The starting design is an 86-residue minibinder that rests its second and third helices against an EVE domain-containing protein from Chloroflexota. All structures here are computer models, and every effect on binding is predicted from them rather than measured.

Target sequence: MEHFMGRSYWAVVLTPENFLITKQKGFKLQGLKSTQKKKVRRIDVGDRMLFYITEQQVFGAVATVTSAFFEDTTKVWSSHDVNEDFRYRVNIEPDFVLEESEYIDAHQIVPRMDFVKKWIPEFWPLAFVGDLHIIPKVDLLLIESEMEKIHRRNPRKNNWGSKKSTKIS

Starting binder: MSPKEIIRRFRRLYEYLEAMAASLRDLPPEEVERLFDRIARTFSEAMPIPRYYLRNEGSDDDEDEFLDFMEDFNDRYLEYRRRRRR

A model of the two together, with the target as the first chain:
């Protein structure tokens, strides 16, 4: 019999502008679109988020969810649809936050991701259509492993990933 | 161009694919494969346009509709590839 439901892993798909906003806020808070309530209700404390940045098609960060979702209509993130806002929010703690020169090119790593394998290789970007997706644990760990290698090459500059994340409840 | 017009254009491509699939039953397998490869390349090269408009202007319903079309083509292509390898 299972003792717990295990952690969920998410891909959060942001425009470059909205990723920068989350980064400028210290990766402590992430807004989720008002149209995503069904998925947002499934997010639990301890879930992990992989951040994909549209247009450049890169991965920029991994964070851990530290709160249940809550509502806040104060404008922080931008939407092009006047009928949408980012009212659903979760607190997060950054695990890895890359600088722009360090972003991981999705083209180089998606052939190894299970999340995209249902698509023929030419169609991999379709896996990232939409704002929020559940992804396999192995995919998050794959990308996080690459981020860890990058941080090892640049150990002094990343305040986001300097904290130990070894606590297990 | 609006997200709905973009989806409409891709829907017309899907309907074209459906009509072609019906007519392909008599073609040699290598010609069918070439056709699917060409269609896949065409969709892939055009993909940035609908992705931009859906992401920045489209609703979740628009996105779901677009993904349904692409998934149908994707699944037919993979199914054809599996049968040919056998």

Binder residues F43, M47, F66, L67, M70, F73, Y77 and L78 cover a hydrophobic patch formed by target W119, I120, F123, L126 and V129. Around it, binder S44 and N74 hydrogen-bond to the target backbone, and binder E71 pairs with target K118. All mutations are in the binder, and each variant is compared with the parent sequence, the best design so far.

## Variant 1

What do M47F and E57N do to the starting design?

Prediction: The variant ranks lower and is set aside. Binder M47 originally packs against target F123 and L126, while E57 has no stable partner. A rigid ring may fit less well than methionine, but there is no reliable model of the new complex.

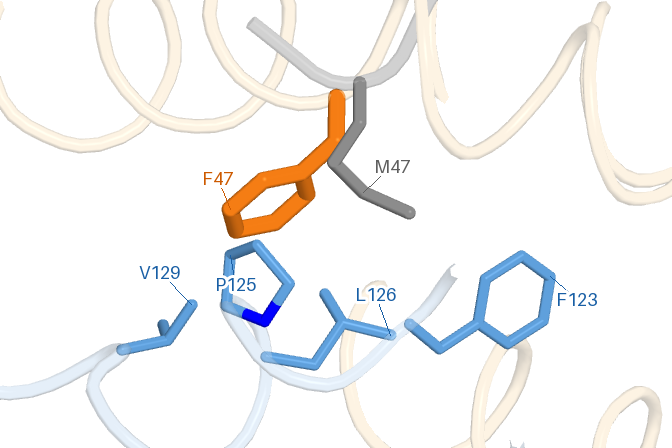
M47F beside target F123, P125, L126 and V129, with the old side chain gray, the new one orange and target residues blue. Dashes in these pictures mark polar contacts in a single prediction; some don't hold up in repeat predictions, and the text doesn't count them.

## Variant 2

How do L35I and R51L fare?

Prediction: This is expected to be a much stronger binder, and it becomes the parent sequence. Binder position 35 makes no lasting contact in either form. R51 lies against target P125, whereas leucine grazes target P125, L126 and V129. Removing a charge beside this nonpolar surface may help, though neither mutation is tested alone.

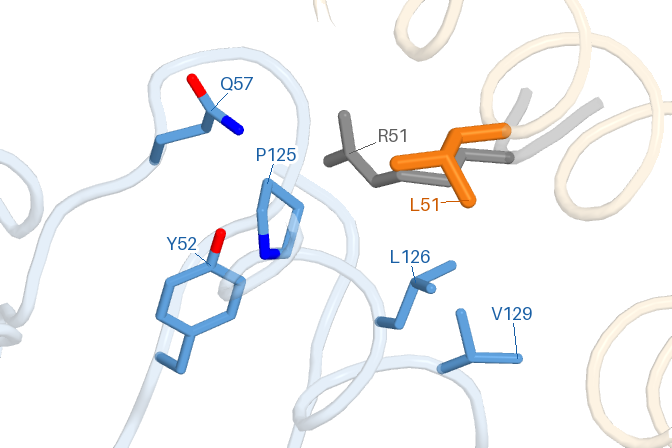
R51L near target P125, L126 and V129.

## Variant 3

What follows from L24M and N56R?

Prediction: The variant scores above its parent, and both mutations are carried forward. Binder loop position 24 stays clear of the target. N56 only brushes target E55 and H80, but arginine packs against target T15 and forms salt bridges with E17 and E55, a plausible source of the gain. Binder Y52 also picks up target E55, and binder R55 bonds to the backbone of target G130.

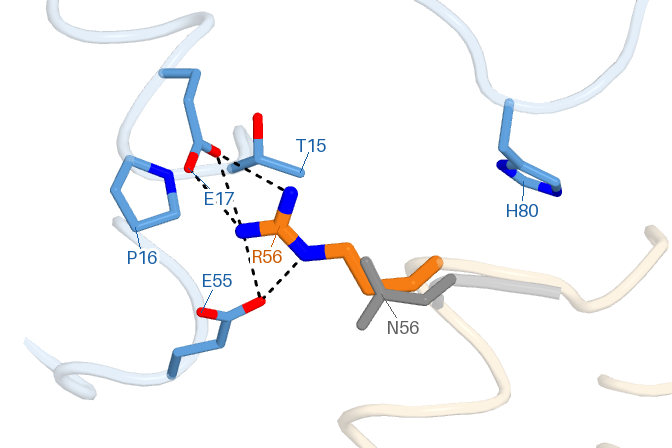
N56R among target T15, E17, E55 and H80.

## Variant 4

Where do L51M and L78N place the design?

Prediction: It ranks lower, so the parent sequence stays. Methionine keeps leucine's contact with target P125 and adds V129, but asparagine loosens the packing on target I120. Lost hydrophobic cover there may outweigh the added contact.

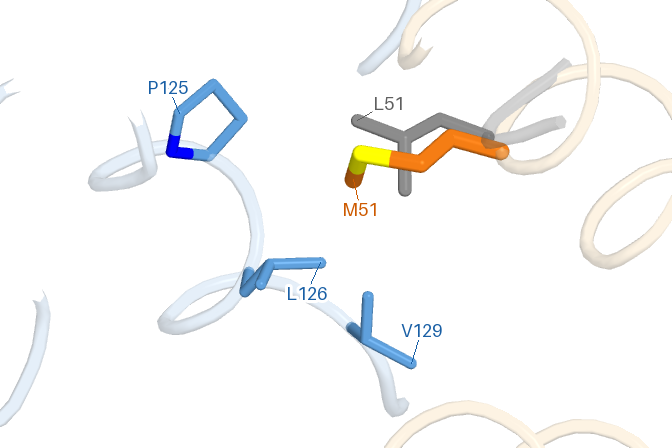
L51M with target P125, L126 and V129.

## Variant 5

What happens with R56Y and E63I?

Prediction: A weaker binder is expected. Tyrosine still meets target T15 and hydrogen-bonds to E55, but cannot replace arginine's salt bridges, suggesting that charge matters here. Isoleucine also makes less contact with target V129 than the glutamate does.

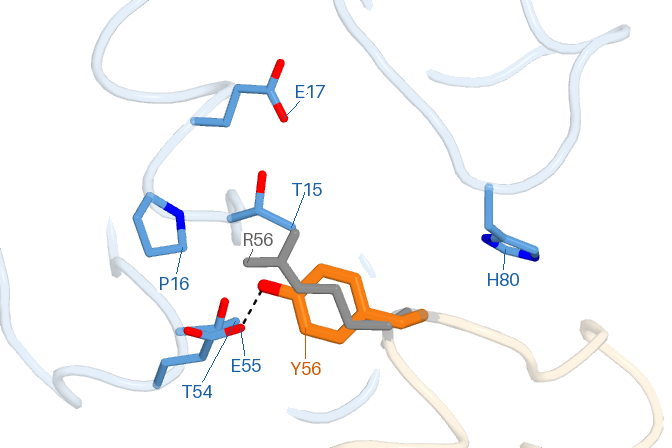
R56Y near target T15, E17 and E55.

## Variant 6

How does the design respond to P48N and G58A?

Prediction: It scores far below the parent sequence. Binder position 48 has no steady partner either way, while G58A loses a backbone hydrogen bond to target H80. Binder R56 also lets go of target T15 and E17. Proline and glycine both shape the backbone, so replacing either may shift this segment.

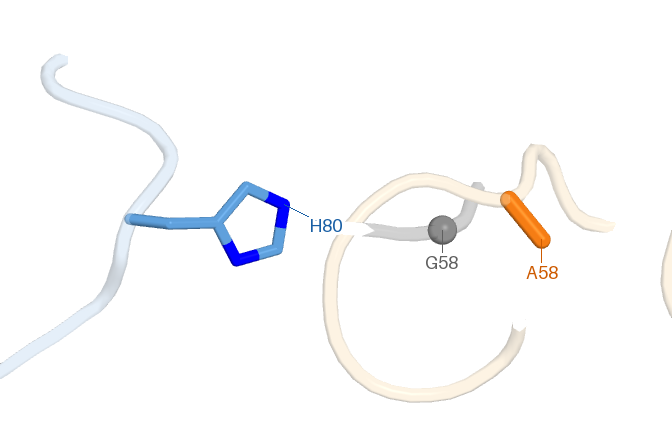
G58A beside target H80.

## Variant 7

What is the effect of L67P and Y77L?

Prediction: The variant ranks much lower. Binder L67 spans target W119, L126 and V129, whereas proline reaches only V129 and probably distorts the third helix. The new leucine keeps target I120 and adds F123, and binder R81 pairs with target E122, evidently without compensating.

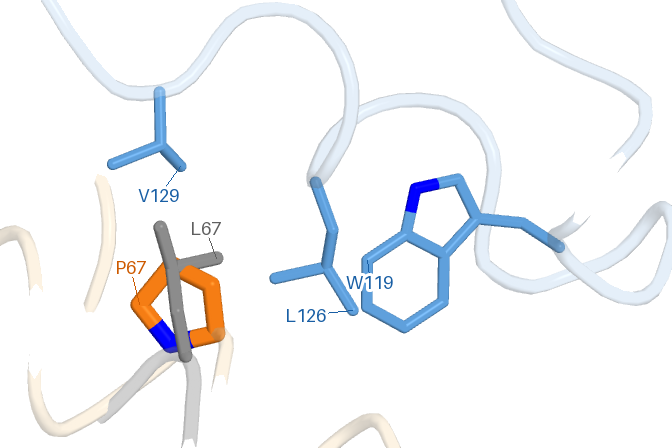
L67P facing target W119, L126 and V129.

## Variant 8

How do S44T and E63Y compare with the parent sequence?

Prediction: Together they score far below it. Threonine still touches target E122 but loses serine's hydrogen bond to its backbone, perhaps because the extra methyl turns the hydroxyl away. Tyrosine keeps the contact with target V129, while binder R56 loses its salt bridge to target E17.

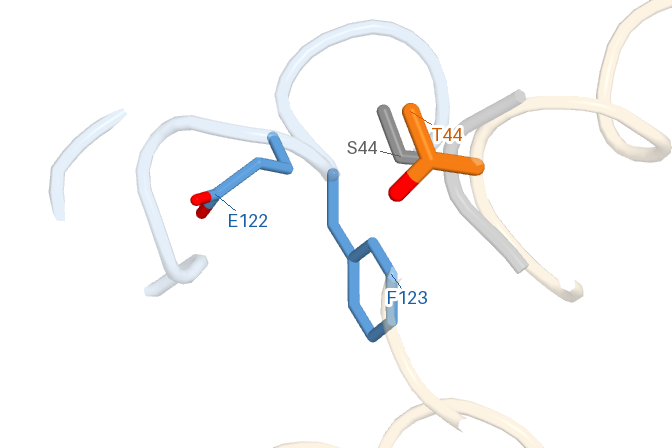
S44T next to target E122 and F123.

## Variant 9

What comes of A40Y and Y77W?

Prediction: This is expected to be a much weaker binder. In the parent, A40 sits against target F123 and Y77 against target I120. Two larger side chains may crowd this region, though the variant cannot be placed with confidence.

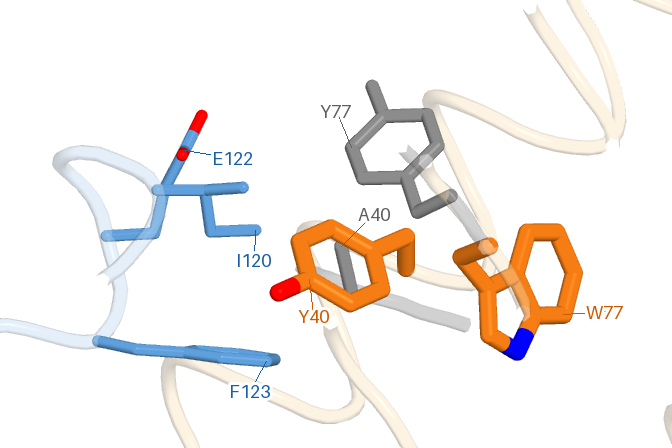
A40Y and Y77W laid onto the parent's pose, near target I120, E122 and F123.

## Variant 10

Where does a design with L51A and R55Y rank?

Prediction: It ranks far lower. Alanine no longer reaches target P125. Binder R55 forms a salt bridge with target D131 and hydrogen bonds with target G130 and H80. Tyrosine instead bonds to the backbone of target V13 and packs against V13, L14, T15 and T54, apparently a poor exchange for that polar network.

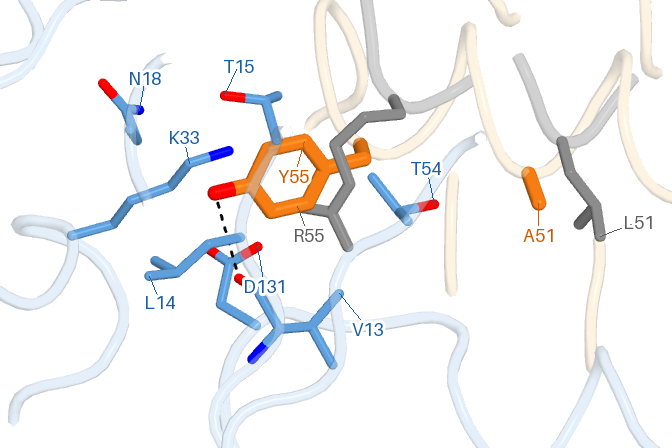
R55Y and L51A with target V13, L14, T15, T54 and D131.

## Variant 11

What do L51Q and F66L change?

Prediction: The variant scores far below its parent, and its pose is uncertain. Binder L51 and F66 normally rest on target P125 and L126, respectively. A polar amide and a smaller hydrophobe may cover that surface less well.

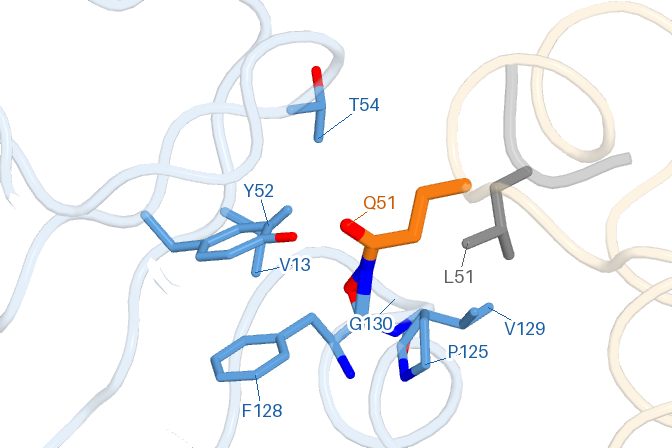
L51Q near target P125, F128, V129 and G130.

## Variant 12

What about L51F and F66I at the same positions?

Prediction: A much weaker binder is expected. The new phenylalanine meets target L126 and V129 instead of P125, while isoleucine loses F66's contact with target L126. Binder R55 and R56 both leave target T15, suggesting that the disturbance spreads.

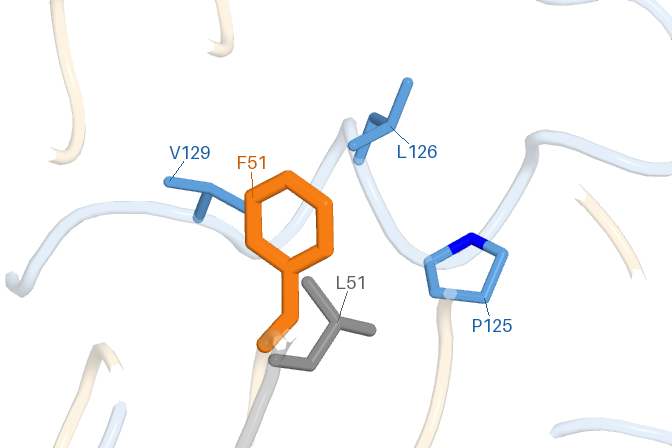
L51F beside target P125, L126 and V129.

## Variant 13

How do A40D and S44P affect the design?

Prediction: It ranks much lower, with no dependable pose. Aspartate would put a charge where alanine meets target F123. Proline lacks the hydroxyl that serine can offer the backbone of target E122, and may also bend the second helix.

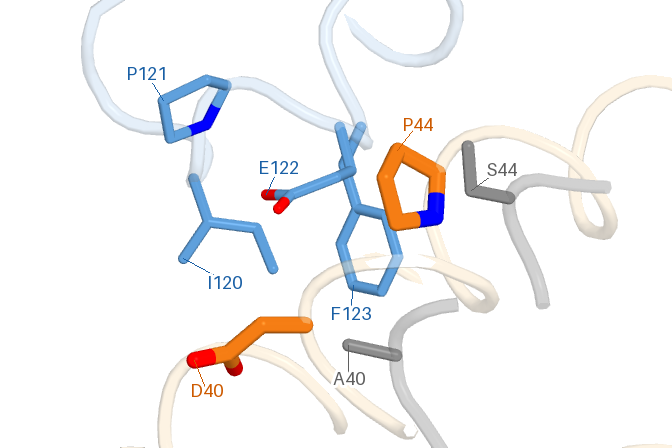
S44P and A40D laid onto the parent's pose, by target I120, P121, E122 and F123.

## Variant 14

What results from S44V and D60Y?

Prediction: The pair scores far below the parent sequence. Valine packs against target E122 and F123, and tyrosine against target T35, but the hydrogen bonds to E122 and T35 disappear. Packing seems unable to replace them, even though binder D60's charge near target D131 is removed.

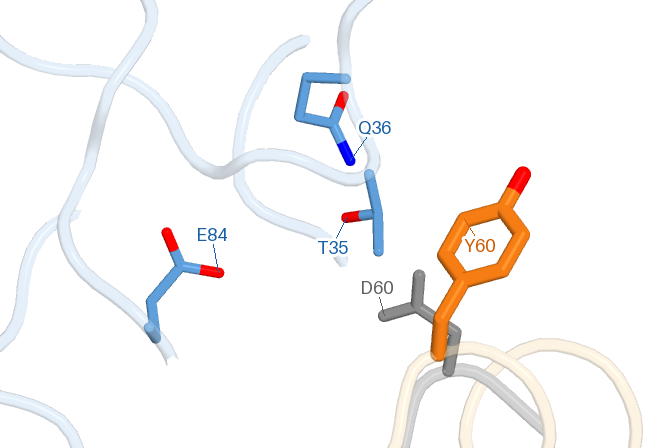
D60Y near target T35, Q36 and E84.

## Variant 15

How does the combination of R55F and E57H perform?

Prediction: It is expected to be a far weaker binder, and its placement is unresolved. Binder E57 only skims target H80, so the likelier cost is losing arginine's bonds to target D131 and G130, which a phenyl ring cannot make.

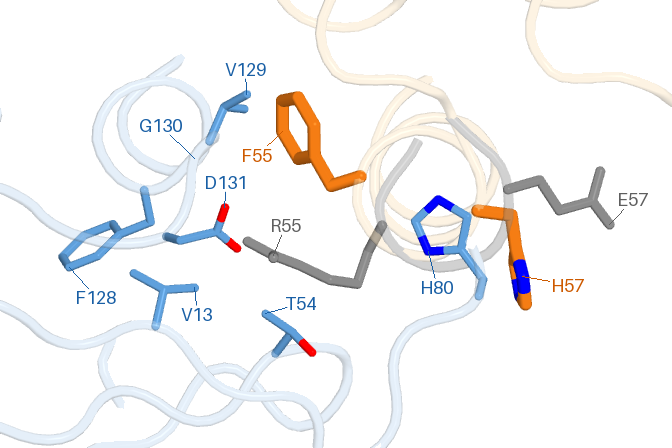
R55F and E57H laid onto the parent's pose, near target H80, G130 and D131.

## Variant 16

Where do S44D and N74E leave the design?

Prediction: It ranks far lower and yields no trustworthy pose. Binder S44 bonds to the backbone of target E122, and binder N74 to that of target K118 and I120. Carboxylates cannot donate hydrogen bonds to backbone carbonyls, and target E122 may also repel them.

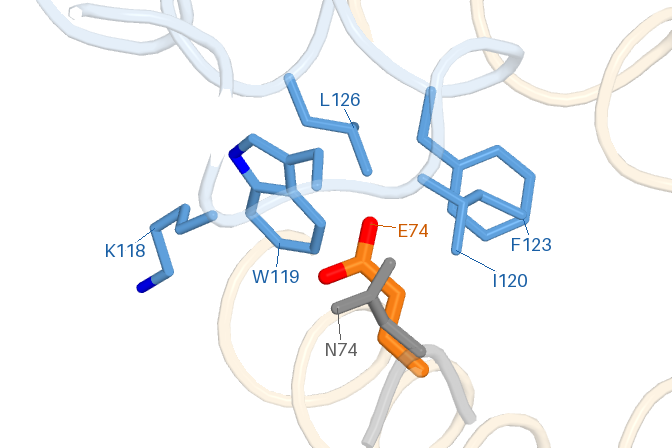
N74E laid onto the parent's pose, beside target K118, W119, I120 and F123.

## Variant 17

What do A40I and E71L bring?

Prediction: The variant scores about level with the parent sequence, which is retained. Isoleucine contacts target I120 and E122 in place of F123. Leucine keeps the packing on target W119 but gives up the salt bridge to K118. Either both mutations are tolerated or their effects cancel.

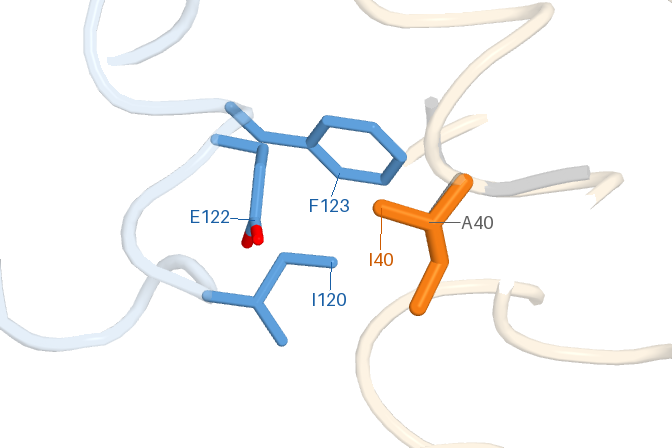
A40I with target I120, E122 and F123.

## What the target wants

The best design is variant 3, which carries L24M, L35I, R51L and N56R and is expected to be a much stronger binder than the start.

Final binder: MSPKEIIRRFRRLYEYLEAMAASMRDLPPEEVERIFDRIARTFSEAMPIPLYYLRREGSDDDEDEFLDFMEDFNDRYLEYRRRRRR

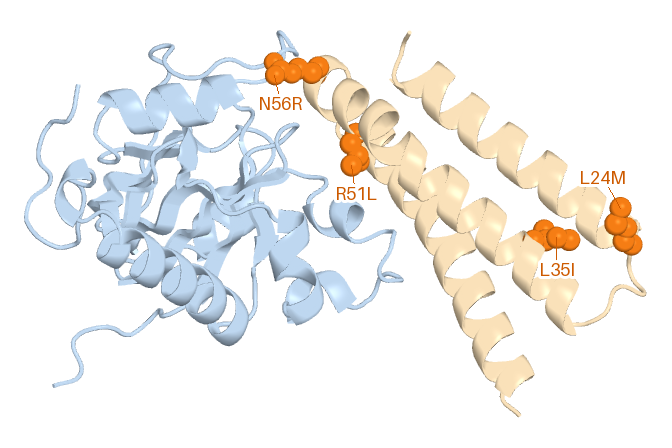
The final complex, with the target pale blue, the binder pale orange and side chains that differ from the start as orange spheres.

The predictions favor a hydrophobic center, with binder F43, M47, F66, L67, M70 and F73 covering target W119, F123 and L126. Beside it, they favor binder L51 against target P125, and binder Y77 and L78 against target I120.

At the rim, they favor neutral hydrogen-bond donors at binder S44 and N74, arginines at 55 and 56 facing target D131, E17 and E55, and keeping binder G58 and D60 bonded to target H80 and T35. Binder positions 40 and 71 appear to allow some variation.

Because the mutations come in pairs, individual roles remain inferences. Overall, the predictions argue against new prolines in the interface helices, polar or poorly sized residues over the hydrophobic patch, acids facing the target backbone, and aromatic rings in place of either arginine.